User: How can an antibody grip a mostly helical site where hydrophobic side chains lie among charged ones that are costly to bury? The target is a Paenibacillus DNA-directed RNA polymerase specialized sigma24 family protein, possibly just one domain.

Target: MNGVADRTIELLRPVEVLCYQVAYYLLGNAADAAAASEEALLAMYRKPCLKSLTEEELHRLAKDTAIRCSLSRAKAIKIEQDQSSLQRL

Starting antibody Fv: VH: EVQLVQSGAEVKKPGESLKISCKGSGYTVDKVFIGWVRQMPGKGLEWMGMILLQLSPAYYSEKFKVQVTISADKSISTAYLQWSSLKASDTAMYYCARLDVKTYIGLEYWGQGTLVTVSS VL: DIVMTQTPLSLSVTPGQPASISCRSSQSLLNSKGNSFLHWYLQKPGQSPQLLIYEASRRASGVPDRFSGSGSGTDFTLKISRVEAEDVGVYYCMQTIDLPFTFGQGTKVEIK

The two are predicted to dock like this:
Amino acid sequence: MNGVADRTIELLRPVEVLCYQVAYYLLGNAADAAAASEEALLAMYRKPCLKSLTEEELHRLAKDTAIRCSLSRAKAIKIEQDQSSLQRL
Amino acid sequence: EVQLVQSGAEVKKPGESLKISCKGSGYTVDKVFIGWVRQMPGKGLEWMGMILLQLSPAYYSEKFKVQVTISADKSISTAYLQWSSLKASDTAMYYCARLDVKTYIGLEYWGQGTLVTVSS
Amino acid sequence: DIVMTQTPLSLSVTPGQPASISCRSSQSLLNSKGNSFLHWYLQKPGQSPQLLIYEASRRASGVPDRFSGSGSGTDFTLKISRVEAEDVGVYYCMQTIDLPFTFGQGTKVEIK
Repeated sequence: MNGVADRTIELLRPVEVLCYQVAYYLLGNAADAAAASEEALLAMYRKPCLKSLTEEELHRLAKDTAIRCSLSRAKAIKIEQDQSSLQRL
Repeated sequence: EVQLVQSGAEVKKPGESLKISCKGSGYTVDKVFIGWVRQMPGKGLEWMGMILLQLSPAYYSEKFKVQVTISADKSISTAYLQWSSLKASDTAMYYCARLDVKTYIGLEYWGQGTLVTVSS
Repeated sequence: DIVMTQTPLSLSVTPGQPASISCRSSQSLLNSKGNSFLHWYLQKPGQSPQLLIYEASRRASGVPDRFSGSGSGTDFTLKISRVEAEDVGVYYCMQTIDLPFTFGQGTKVEIK
């Protein structure tokens, strides 16, 4: 048991707000933003070289990952909304 | 109508700096990215990166991330592409294009292009 | 990066005849709902690119019915049922499923 997972989680804490802010702006609501930012943080957590990044590199990775996850979710939301709109009209 | 109007053609020398612009009009909706696309003489299209106008976070393709800076001034709906030190290999046509995150139908609207010529 | 490969790279067509352009991606362009995030653009001589087809098969506004797109996943085709003089230019496919977005090399279409 140890400090490895804890250290990775602690490395990600400074960028949690950044990921959420990007996701919220792109997706427009708290639920989707929370889901997309969680996906981004999880993707970063799985990267084996996270500990070797500088603070600036970590912020850039976080922003890039949050954008990628938000766009992926926006594409899914668009398709579901199109189908729901047709059914509700 | 939606329009993207780019700044005029530039003739520069190697080592000079340059900032070109892309101004949007006829709409502005939050959740809009402006992307930049390079076309070298006689070559195809290359996606360079994009910026979220409202909050100014930017994403770069790996090839360009240390070569250019993408920035924005949301108060005038304008995105910028800039070089701190131009090279002859930067000679190209540069297009901006708009991506609306809500519709996500690709790069639907394009600027007219800015020709950048870098020669001694 | 997802590599987009177009064939042919150049095409000479007699006016009124059909044309077909292939685009193949190095990875699937499908999202979880089965939509392909593949788009087609035309760049006419001296002009900016313009969107023709989005999501593999949906025509953009104002695009004539003679243009159609098909395919899914990794293999895509753009067809022009009857080529007209105004269809001359370079056709590009582009994917938006993953960052960075990437274009194919382009297919130059000329009139014989």

Expert: Every structure and binding outcome here is computed rather than measured. Residues marked heavy or light are the antibody's, numbered sequentially along each chain. Each variant is compared with the parent, the best design so far.

User: Up, down or flat: where does binding go with heavy lysine 31 to leucine plus heavy leucine 55 to valine?

Expert: Down, by prediction. CDR-H1 loses a charge and a CDR-H2 side chain shortens, but neither design has a reliable pose to explain the drop.

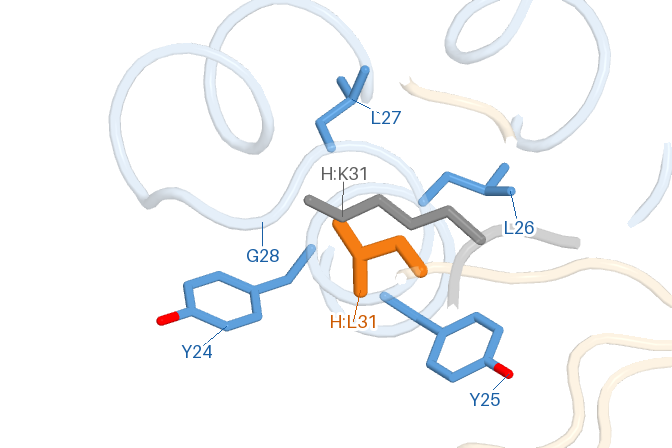
Heavy lysine 31 to leucine near target Tyr24 through Gly28, with the old side chain gray, the new one orange and the target blue. In every panel, a dashed line is a polar contact in that particular model; some don't hold up in repeat predictions, and the text doesn't count them.

User: Does heavy alanine 58 to glycine with light phenylalanine 37 to asparagine make a better binder?

Expert: No, a worse one is predicted. Glycine may loosen CDR-H2, and CDR-L1 gives up an aromatic ring, but the contacts are too uncertain to blame either.

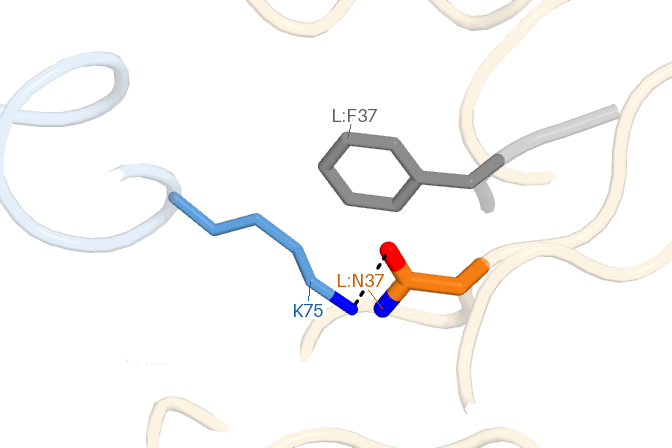
Light phenylalanine 37 to asparagine, with target Lys75.

User: Does heavy threonine 103 to tryptophan with light phenylalanine 37 to glutamine weaken binding?

Expert: Yes, in the prediction. An amide again replaces the light-chain ring, suggesting that the ring matters, though added bulk in CDR-H3 could also be responsible. No dependable pose settles it.

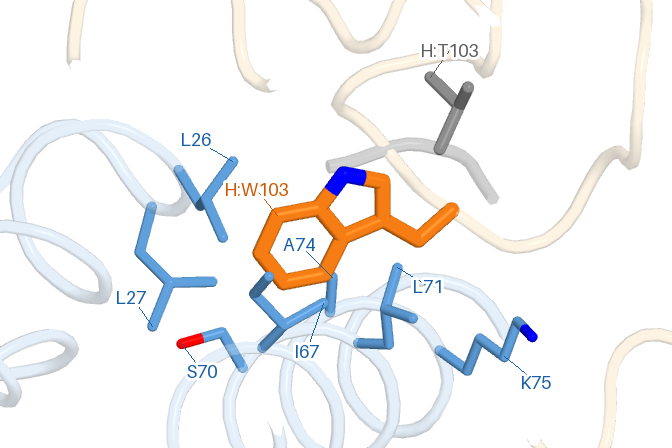
Heavy threonine 103 to tryptophan, the old binder overlaid on the new pose, near target Leu26, Ile67, Leu71 and Lys75.

User: Up, down or flat for light asparagine 35 to tyrosine?

Expert: Flat, as computed, so the parent stays. This variant does have a defined pose, with its CDR-L1 tyrosine against target Ile79 and hydrogen-bonded to Gln83, but that brings no clear advantage.

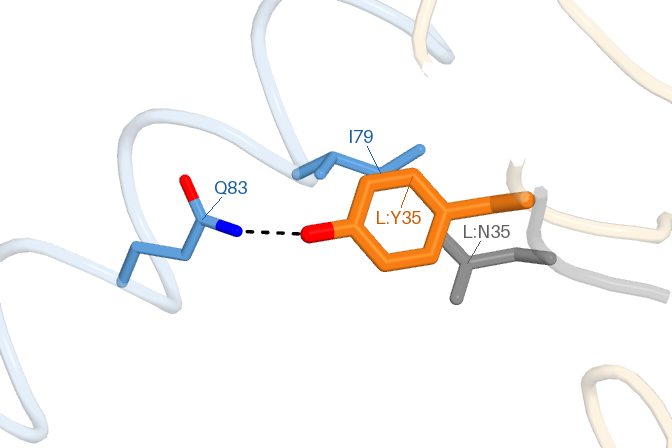
Light asparagine 35 to tyrosine, with target Ile79 and Gln83.

User: Does heavy glutamine 54 to leucine improve the binder?

Expert: No, predicted binding worsens. This CDR-H2 position may prefer a polar side chain, though no partner can be reliably identified.

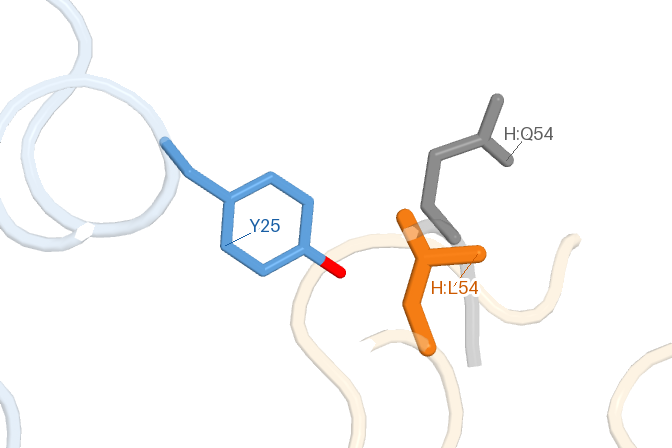
Heavy glutamine 54 to leucine, with target Tyr25.

User: Is binding weakened by heavy leucine 52 to tyrosine plus heavy valine 101 to tyrosine?

Expert: Yes, it is expected to be. Larger rings might crowd CDR-H2 and CDR-H3, but without a trustworthy pose that is conjecture.

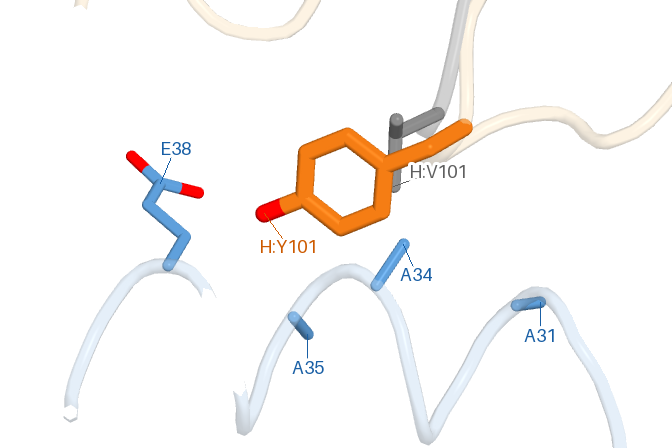
Heavy valine 101 to tyrosine, the old binder overlaid on the new pose, with target Ala31, Ala34, Ala35 and Glu38.

User: Up, down or flat for light phenylalanine 37 to tryptophan?

Expert: Flat, by prediction. Another aromatic seems acceptable here, although its contacts are unresolved. The starting design is still the parent.

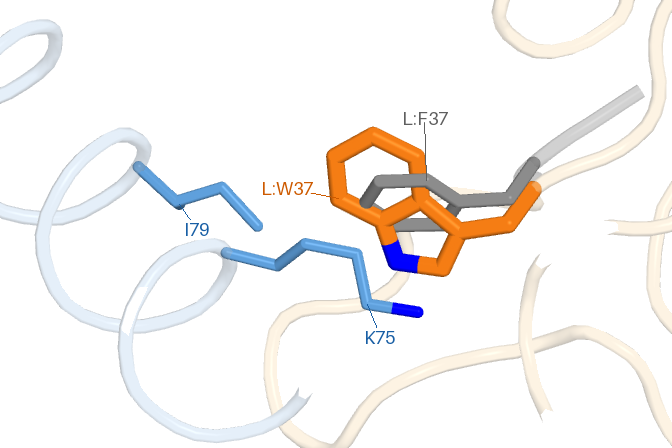
Light phenylalanine 37 to tryptophan, with target Lys75 and Ile79.

User: Does heavy tyrosine 104 to glutamine with light asparagine 31 to phenylalanine make a better binder?

Expert: Yes, a far better one is predicted, and it becomes the parent. An uncertain pose gives way to a defined one. In CDR-H3, heavy Gln104 hydrogen-bonds to the backbone of target Leu71, and both lies against and hydrogen-bonds to Lys75. In CDR-L1, light Phe31 covers target Ser72, Lys75, Ala76 and Ile79. An amide and a ring plausibly suit this helix, whose lysine offers a hydrocarbon stem as well as a polar tip, but neither substitution can take sole credit.

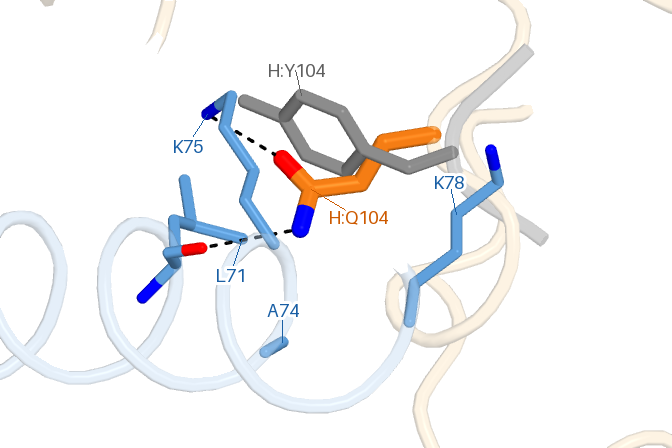
Heavy tyrosine 104 to glutamine, with target Leu71, Ala74, Lys75 and Lys78.

User: Does light threonine 96 to aspartate weaken binding?

Expert: No, it strengthens predicted binding and is carried forward. This CDR-L3 position keeps its backbone hydrogen bond to target Lys75, so direct contacts don't explain the gain. Negative charge may suit the lysine-rich helix, and relief of repulsion may help, since light Arg58 no longer sits close to target Lys78.

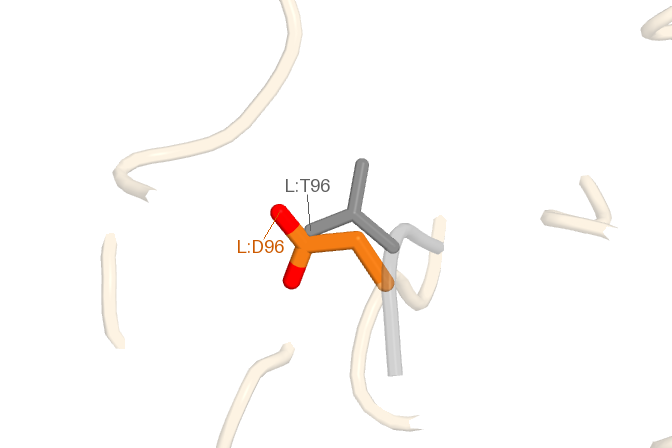
Light threonine 96 to aspartate, with no target residue near enough to draw.

User: Up, down or flat for heavy proline 57 to leucine plus light asparagine 35 to tyrosine?

Expert: Up, as modelled, making this the parent. In CDR-H2, the proline touches target Lys63 and Ile67, whereas leucine reaches Val22 and Lys63. Light Asn35 only grazes target Lys78, Ile79 and Asp82, while tyrosine rests on Ile79 and hydrogen-bonds to Asp82. Heavy Lys31 also settles against target Tyr25. The same tyrosine substitution alone is neutral in the starting design, so the gain may come from the leucine or from the tyrosine's new setting.

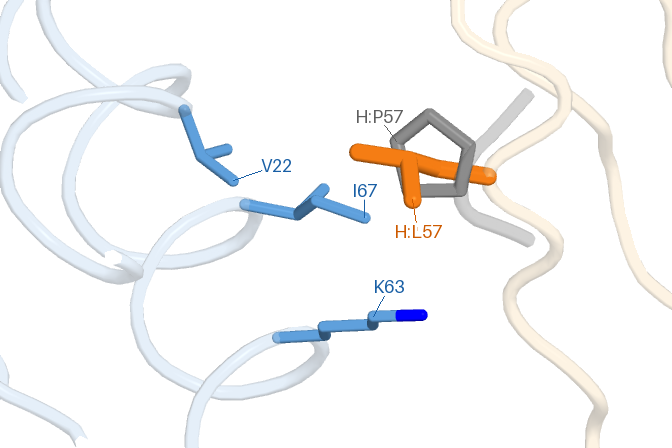
Heavy proline 57 to leucine, with target Val22, Lys63 and Ile67.

User: Does light tyrosine 35 to arginine with light arginine 58 to lysine improve the binder?

Expert: No, predicted binding is about the same. Light Arg35 still meets target Ile79 and forms a salt bridge with Asp82, perhaps offset by repulsion from Lys78. Light Lys58, in CDR-L2, lacks the arginine's faint contact with target Asp82, and light Phe31 leaves target Ser72. Neither substitution is kept.

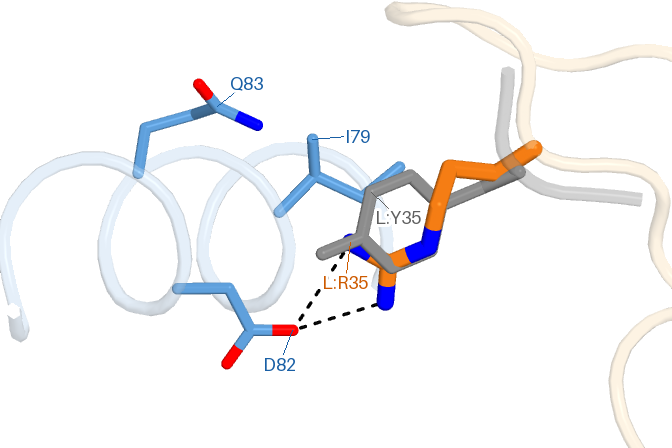
Light tyrosine 35 to arginine, with target Ile79, Asp82 and Gln83.

User: Does light phenylalanine 37 to tyrosine weaken binding?

Expert: No, computed binding looks unaffected, and the parent stands. The ring stays on target Lys75 but leaves Ile79, and heavy Thr103 loses its backbone hydrogen bond to target Lys78. Keeping an aromatic against Lys75 may be enough.

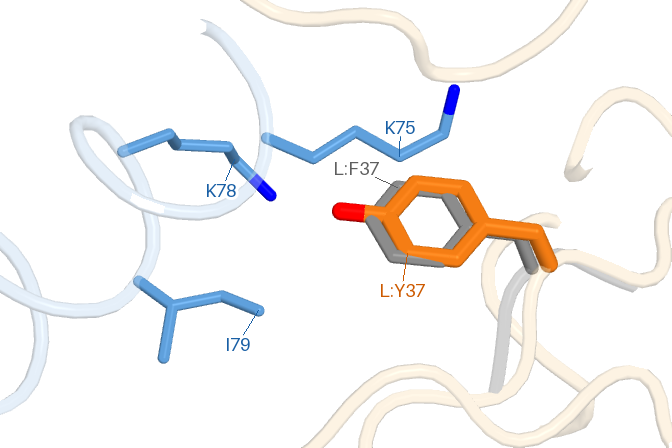
Light phenylalanine 37 to tyrosine, with target Lys75, Lys78 and Ile79.

User: Up, down or flat for heavy tyrosine 59 to serine?

Expert: Flat, by prediction, so tyrosine stays. This CDR-H2 tyrosine leans on target Asp64 and hydrogen-bonds to Arg68. Serine hydrogen-bonds to Asp64 instead, which may be an even trade.

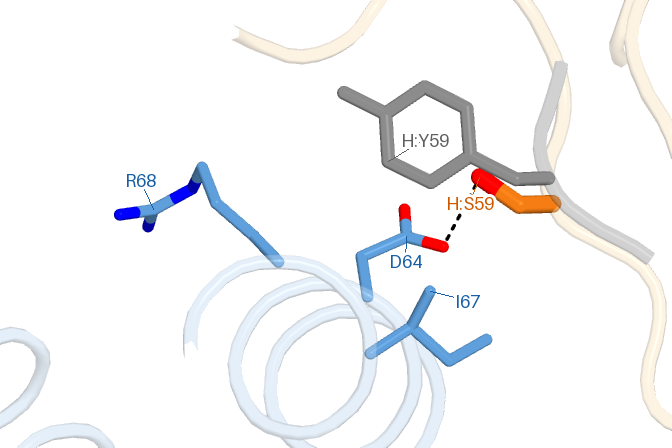
Heavy tyrosine 59 to serine, with target Asp64, Ile67 and Arg68.

User: Does heavy leucine 57 to valine with heavy lysine 102 to glutamine make a better binder?

Expert: No, a comparable one is predicted, and it is set aside. The shorter valine keeps target Lys63 but loses Val22, while heavy Leu55 picks up target Gln21 and Val22, possibly compensating. Heavy Asp30 and Lys31 lose contacts with target Tyr25. At heavy 102, in CDR-H3, either side chain merely brushes target Lys78.

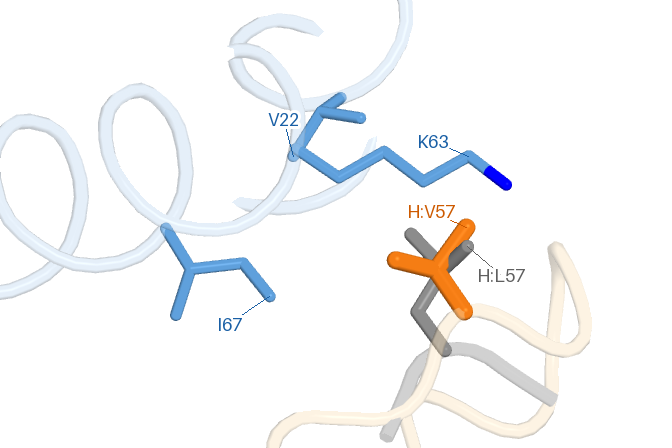
Heavy leucine 57 to valine, with target Val22, Lys63 and Ile67.

User: Does heavy glutamine 54 to valine with light leucine 99 to tryptophan weaken binding?

Expert: Yes, predicted binding falls. Heavy 54 still touches target Tyr25, but light 99, in CDR-L3, moves from target Arg68 to Ile67 and Leu71. Heavy Phe33 shifts from target Leu26 to Leu71, and heavy Leu57 gains target Ile67. Heavy Tyr59 loses its hydrogen bond to target Arg68, and light Phe37 leaves target Ile79. Tryptophan's bulk may disturb the fit, though losing the glutamine could be the cause, as in the earlier leucine variant.

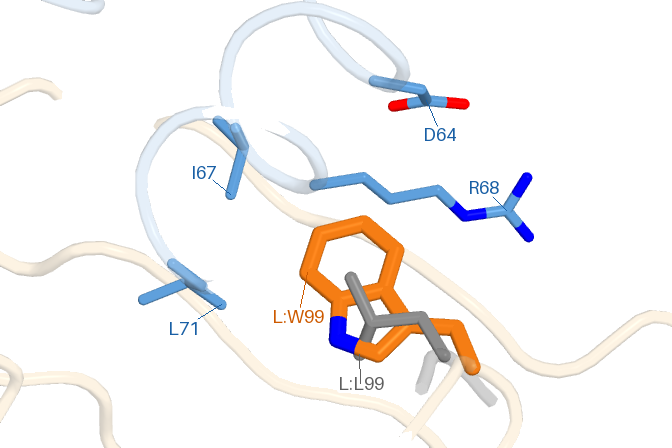
Light leucine 99 to tryptophan, with target Asp64, Ile67, Arg68 and Leu71.

User: Up, down or flat for heavy phenylalanine 33 to leucine plus light phenylalanine 31 to leucine?

Expert: Flat, as computed, so both rings stay. Heavy 33, in CDR-H1, keeps target Leu26 and exchanges Ile67 for Leu71. Light 31 keeps target Lys75 and Ile79 but gives up Ser72 and Ala76. Some heavy-chain contacts with target Tyr25 and Val22 also go, perhaps balanced by heavy Leu52 reaching target Ile67 and light Ser32 reaching target Ile79.

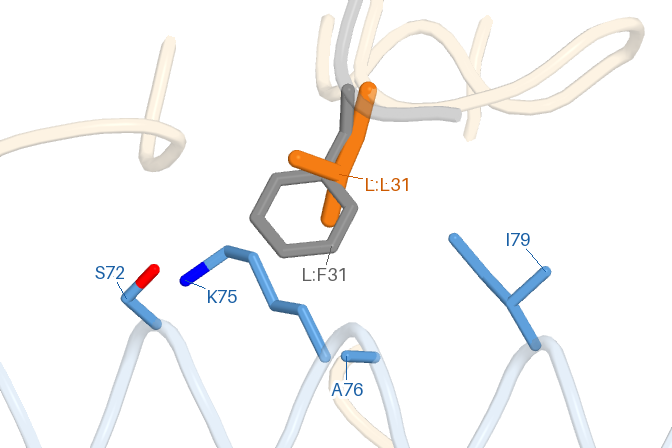
Light phenylalanine 31 to leucine, with target Ser72, Lys75, Ala76 and Ile79.

User: Does light leucine 99 to histidine improve the binder?

Expert: No, it is predicted to be much the same, and leucine stays. Leucine lies against target Arg68, while histidine finds no lasting partner, so that contact seems dispensable. Nearby, heavy Phe33 moves from target Leu26 to Leu71, heavy Leu57 leaves target Val22, and heavy Tyr59 trades its bond to target Arg68 for contact with Ile67.

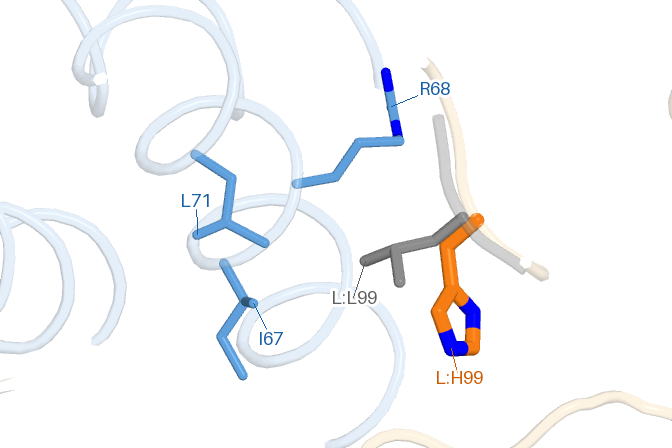
Light leucine 99 to histidine, with target Ile67, Arg68 and Leu71.

User: Which design is best overall?

Expert: The one carrying heavy Leu57 and Gln104 with light Phe31, Tyr35 and Asp96. Its interface is modelled with confidence, and it is predicted to bind far better than the start.

Its sequence: VH: EVQLVQSGAEVKKPGESLKISCKGSGYTVDKVFIGWVRQMPGKGLEWMGMILLQLSLAYYSEKFKVQVTISADKSISTAYLQWSSLKASDTAMYYCARLDVKTQIGLEYWGQGTLVTVSS VL: DIVMTQTPLSLSVTPGQPASISCRSSQSLLFSKGYSFLHWYLQKPGQSPQLLIYEASRRASGVPDRFSGSGSGTDFTLKISRVEAEDVGVYYCMQDIDLPFTFGQGTKVEIK

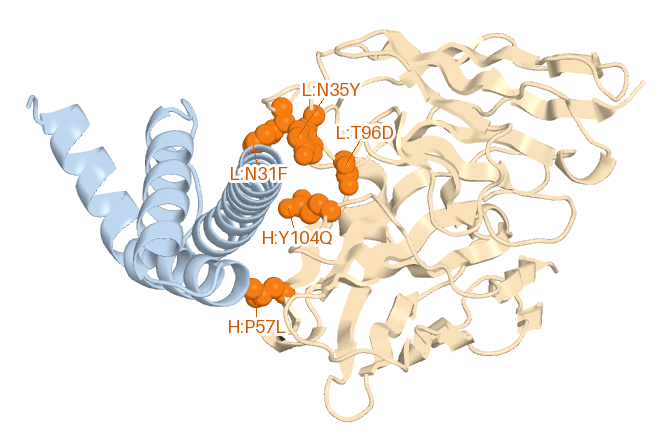
The whole final complex, target pale blue and binder pale orange, with side chains that differ from the start as orange spheres.

User: What does this target want from a binder?

Expert: The predictions favor hydrophobic cover edged with polar partners. Along target Leu71 to Ile79, that means an amide at heavy 104 together with a nonpolar side chain at light 31, the pairing behind the largest gain. Beside them belong an aromatic at light 37 and a light 35 long enough to span target Ile79 and Asp82.

Acidic residues appear to suit the basic surface. Aspartate helps at light 96, while light Glu55 and Asp98 form salt bridges with target Lys78 and Arg68, respectively.

Around target Val22, Tyr25 and Leu26, heavy 33, 52, 55, 57 and 101 supply nonpolar packing, and heavy Asp30 and Lys31 add hydrogen bonds. Heavy 59 and light 99 allow some variation.

The predictions argue against an aliphatic replacement for heavy Gln54. Less certainly, because these appear only in paired substitutions, they disfavor amides at light 37, leucine at heavy 31 with valine at heavy 55, and bulky aromatics at heavy 52, 101 and 103 or light 99.